# Shaping a minibinder against a bacterial glycosyltransferase-like protein

The starting design is a helical minibinder of 93 residues that rests two helices and two loop regions against its target, a bacterial glycosyltransferase 2-like domain-containing protein.

Target sequence: MKSCEQRADSLSDHNSHHPIVSVLMPCYNSSDTVDGAIDSILRQTMQALEMVIVDDGSDDETPEKLTDWSMKDRRVRVIHQDHAGIVPALNVGLQACRAAFIARMDADDLSDPNRLSKQLGFLEAAPELAGASCLVDVFPPEVVRQGFKVYVDWLNSLVSPEDIHRQMFVESPMAHPSVMIRRAWLERVGGYQDKGWPEDYDLWLRLHLAGARFAKVPQVLLSWREHPGRLTRTDSRYSVENFLRAKSHYLVRGPLRDRGSVIIWGAGQMGGRLSKHLLRDGAPLVAFVDVDPKRVGGQRRGRPVVGPSGLMAIWQQADRPIVLAAVGARGARQLIRAQLKEMGLREGQDWLAAA

Starting binder sequence: MELKDLSKEEKFVLKFVKANYLSDDGWDAEDKKGIKILKKAKKLFINEEGTVDEAIEALKEIAEYFKENGYSEATVEELKDLAEELQKIKNKN

The binder's first helix lies along the target's Leu231, Thr234 and Val240, and the acidic loop after it faces several target arginines. The third helix and its following turn meet the target's Gln269 and Met270, while the fourth helix covers the stretch from Arg145 to Tyr151.

All structures and outcomes here are computed predictions, not measurements. Each mutant carries one replacement in the binder and is compared with the running best.

## The acidic loop

Is binding lost with A29S, at a loop alanine that makes no lasting contact with the target?

No, the prediction is a gain, and A29S is carried forward. Ser29 makes no lasting contact either, but the backbone of neighboring Asp28 now hydrogen-bonds to the target's Gln269, while the binder's Ser23 and Glu85 lose some packing. Serine may favor a different loop shape, though the contacts leave the cause uncertain.

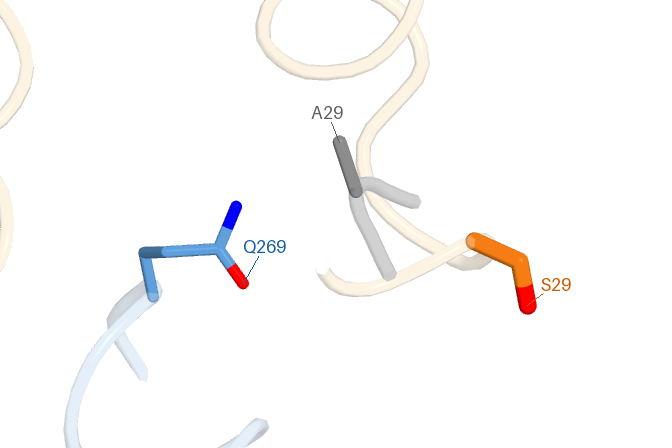
A29S is shown with the target's Gln269, with the old side chain gray, the new one orange and target residues blue, as in all close-ups. Throughout, dashed lines are the polar contacts of just the one model drawn; only those that persist from model to model count as bonds in the text.

If D28A were made, would binding suffer? Besides its backbone bond, Asp28 forms salt bridges with the target's Arg300 and Arg301.

Yes, predicted binding suffers greatly, and the mutant has no reliable placement on the target. A methyl group cannot pair with arginine, so the lost carboxylate probably anchors this loop.

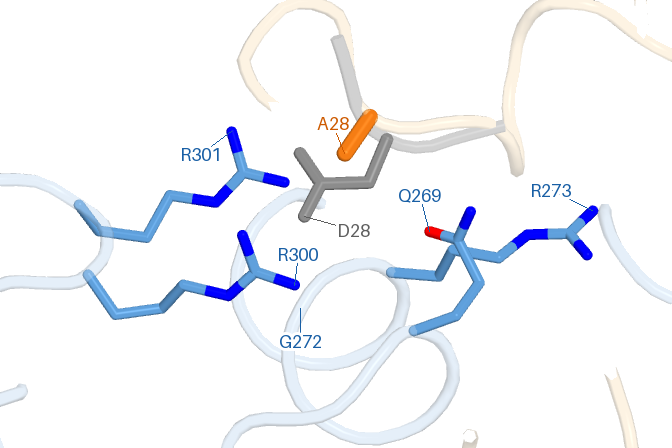
D28A is laid onto the earlier design's pose, with the target's Gln269, Arg273, Arg300 and Arg301.

Is D31Q predicted to strengthen or weaken binding, given that Asp31 only grazes the target's Gln269 and Arg300?

It is predicted to weaken it sharply, leaving no dependable bound arrangement. Such light contacts do not explain the drop. Aspartate may help shape the loop or supply negative charge near the arginines, roles that the longer, neutral glutamine could fail to fill.

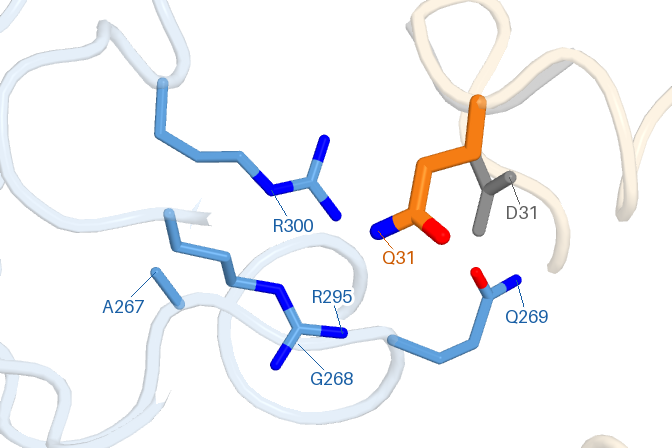
D31Q is shown with the target's Gln269, Arg295 and Arg300.

## The flanking helices

Is K15L a gain, a loss or neutral? Lys15, in the first helix, just brushes the target's Thr234.

It is neutral in the prediction and is not kept. Leucine does settle against Thr234, and elsewhere the binder's Trp27 meets Arg273 and its Glu73 pairs with Arg330. Extra contacts evidently need not add up to a better design.

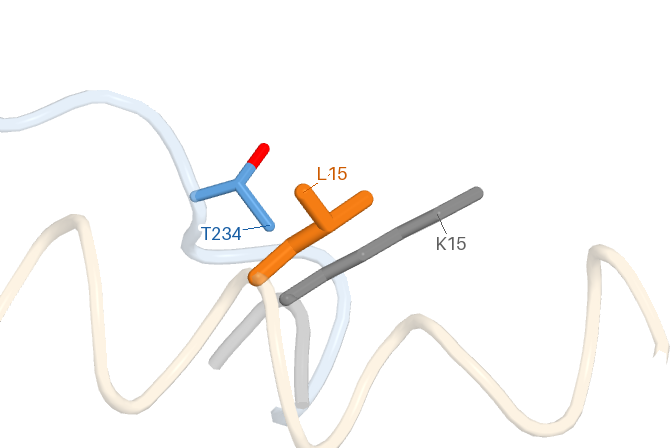
K15L is shown with the target's Thr234.

Is binding lost with E78N, where the fourth helix's Glu78 makes only glancing contact with the target's Gly147?

No, predicted binding is preserved, and the running best stays unchanged. Asn78 rests against Gly147, the binder's Lys15 and Ser23 gain packing, and Asp28 loses its backbone bond to Gln269. The glutamate has no salt bridge to the target, which may be why its charge is dispensable.

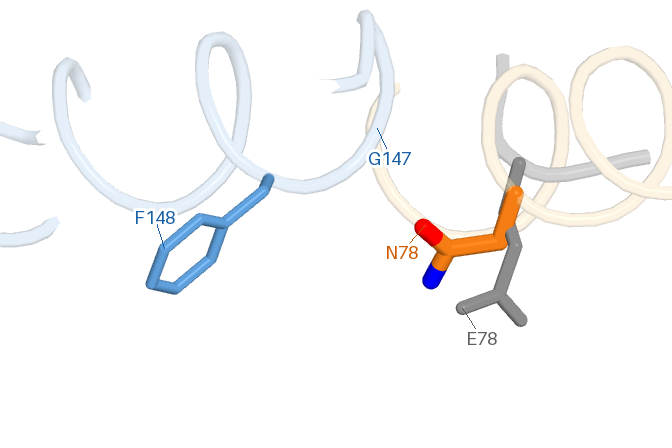
E78N is shown with the target's Gly147 and Phe148.

## Around the target's Gln269 and Arg280

If Y71L were made, would binding suffer? Tyr71, just after the third helix, lies against the target's Gln269 and Met270 and hydrogen-bonds to Arg273.

Yes, it is expected to suffer. Leucine keeps the packing but cannot make the hydrogen bond, and the binder's Tyr21 and Asp28 also lose contacts, although Glu73 engages Arg330. This suggests that the site rewards tyrosine's reach and polar tip as well as its hydrophobic bulk.

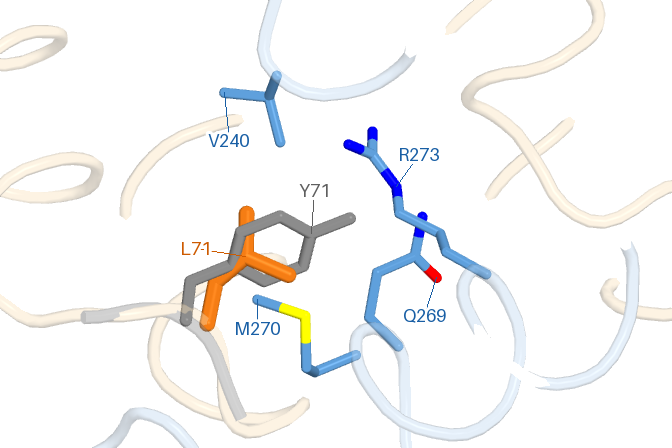
Y71L is shown with the target's Val240, Gln269, Met270 and Arg273.

Does N69L strengthen or weaken binding? Asn69, in the third helix, nestles against the target's Gly268 and Gln269 and hydrogen-bonds to Arg295 and the Gln269 backbone. Its own backbone also bonds to those of Gln269 and Met270.

Predicted binding weakens severely, and no convincing complex emerges. Leucine is close in size but has no amide, so it probably leaves the target's polar groups covered and without partners.

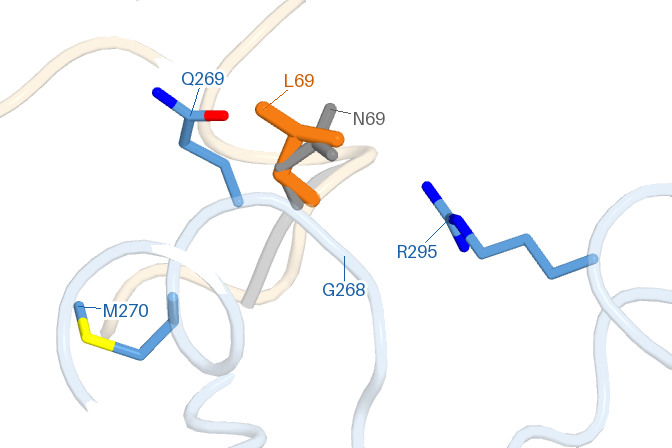
N69L is shown with the target's Gly268, Gln269, Met270 and Arg295.

Does D25N count as a gain, a loss or neutral? The loop's Asp25 forms a salt bridge with the target's Arg280 and a backbone hydrogen bond to Lys276, and sits near the like-charged Glu241.

The modelled effect is neutral, so Asp25 stays. Asparagine retains the backbone bond while shedding both the salt bridge and the repulsion, changes that plausibly cancel.

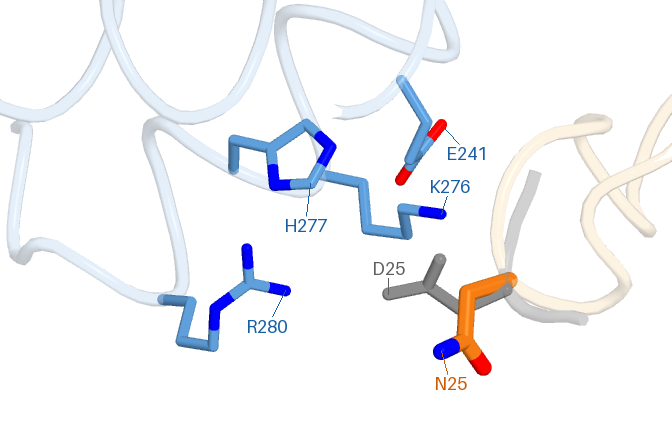
D25N is shown with the target's Glu241, Lys276, His277 and Arg280.

Is binding lost with Y65R, which replaces a third-helix tyrosine that leans on and hydrogen-bonds to the target's Gln269?

Yes, predicted binding declines steeply, and where the binder sits becomes uncertain. Arginine can form hydrogen bonds, but it removes the aromatic ring and brings positive charge toward an arginine-rich surface. Either change could be responsible.

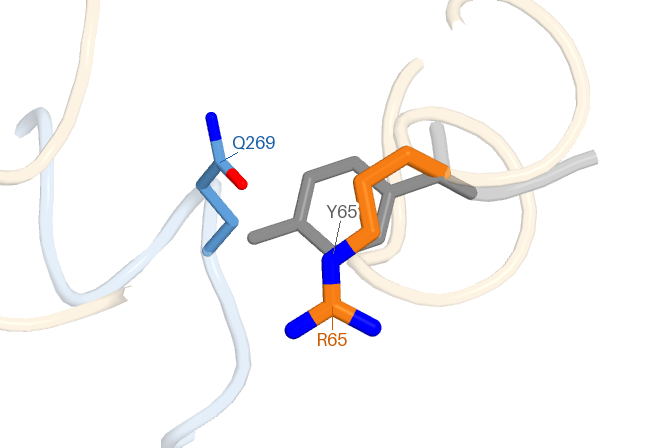
Y65R is shown with the target's Gln269.

## Facing the target's charged residues

If S23P were made, at a loop serine that scarcely reaches the target's Glu241, would binding suffer?

No, it is predicted to improve, and S23P joins A29S in the running best. Proline presses against Glu241, and the binder's Lys15, Asn20 and Trp27 gain contacts with Thr234, Arg233 and Arg273, respectively. Backbone hydrogen bonds from the binder's Asp25, Gly26 and Asp28 disappear, so the one that arrived with A29S seems inessential. Proline's rigid ring may hold the loop in a better-fitting shape.

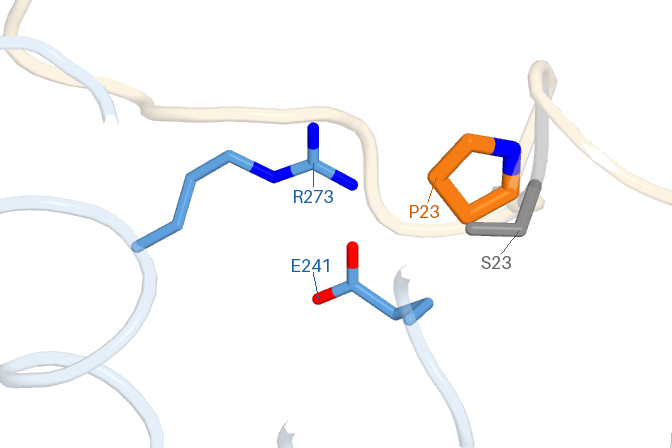
S23P is shown with the target's Glu241 and Arg273.

Is E30K expected to strengthen or weaken binding? Glu30 forms a salt bridge with the target's Arg300, lies against Arg301 and hydrogen-bonds to its backbone.

It is expected to weaken it drastically, with no trustworthy binding position remaining. Lysine probably turns attraction to these arginines into repulsion, which fits the result at Asp28.

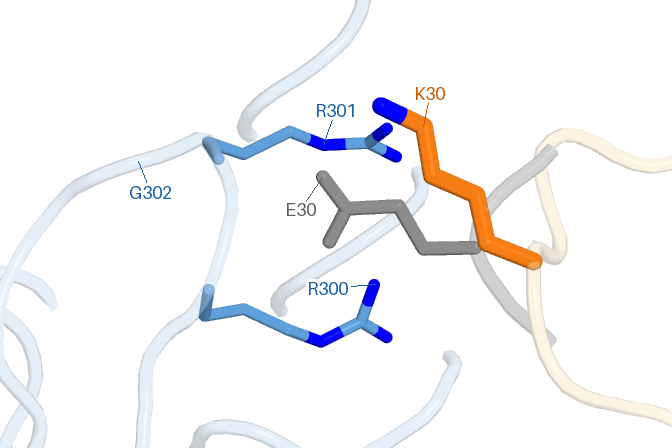
E30K is laid onto the earlier design's pose, with the target's Arg300, Arg301 and Gly302.

Is E85K a gain, a loss or neutral? Glu85, in the fourth helix, pairs with the target's Arg145 and touches Leu231.

The prediction is a large loss. Lys85 only skims Leu231, the Arg145 salt bridge is gone, and the binder's distant Asp25 loses a salt bridge with Arg245. Reversing the charge beside an arginine likely unsettles the binder's wider fit.

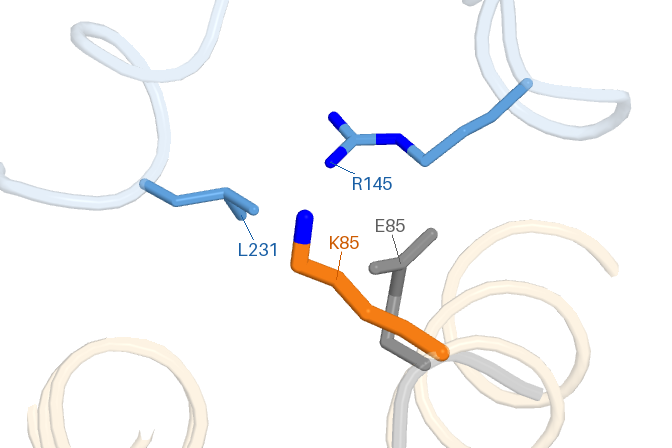
E85K is shown with the target's Arg145 and Leu231.

## The first helix and the target's Val240

Is binding lost with N20R? Asn20 hydrogen-bonds to the target's Arg233, and its backbone bonds to that of Val240.

No, the prediction is a large gain, and N20R is kept. Arginine gives up Arg233 but holds the Val240 backbone bond, lies along Ser239 and Val240, and hydrogen-bonds to the backbone of Tyr238. The binder's Lys15, Phe16 and Tyr71 lose some packing. The long side chain seems to suit this spot by covering more surface and reaching an exposed backbone group.

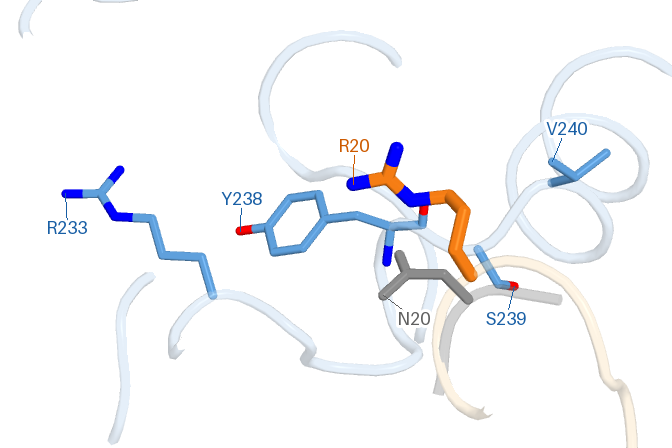
N20R is shown with the target's Arg233, Tyr238, Ser239 and Val240.

## What this target wants

The best design overall combines A29S, S23P and N20R. It is predicted to bind far better than the start, with a confidently modelled interface.

Final binder sequence: MELKDLSKEEKFVLKFVKARYLPDDGWDSEDKKGIKILKKAKKLFINEEGTVDEAIEALKEIAEYFKENGYSEATVEELKDLAEELQKIKNKN

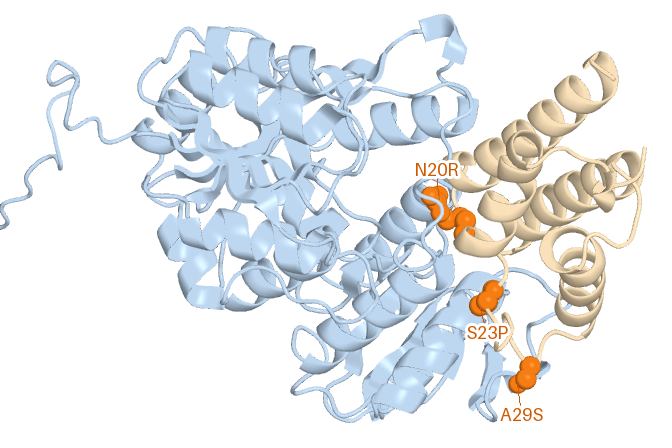
The final complex shows the target in pale blue and the binder in pale orange, with side chains that differ from the start as orange spheres.

The predictions favor acidic binder residues at 28 and 30, facing the target's Arg300 and Arg301, and aspartate at 31. They also favor glutamate over lysine at 85, although its Arg145 salt bridge is not a steady feature of the final model. Around the target's Gln269, they prefer side chains that both pack and hydrogen-bond: Tyr65, Asn69 and Tyr71. Tyr65 likewise has no steady contact in the final model.

Elsewhere in the binder, the predictions favor a long arginine at 20, a rigid proline at 23 and serine at 29, while positions 15, 25 and 78 tolerate the replacements tried. They argue against removing the charge at 28 or 31, putting leucine at 69 or 71, and adding positive charge at 30, 65 or 85.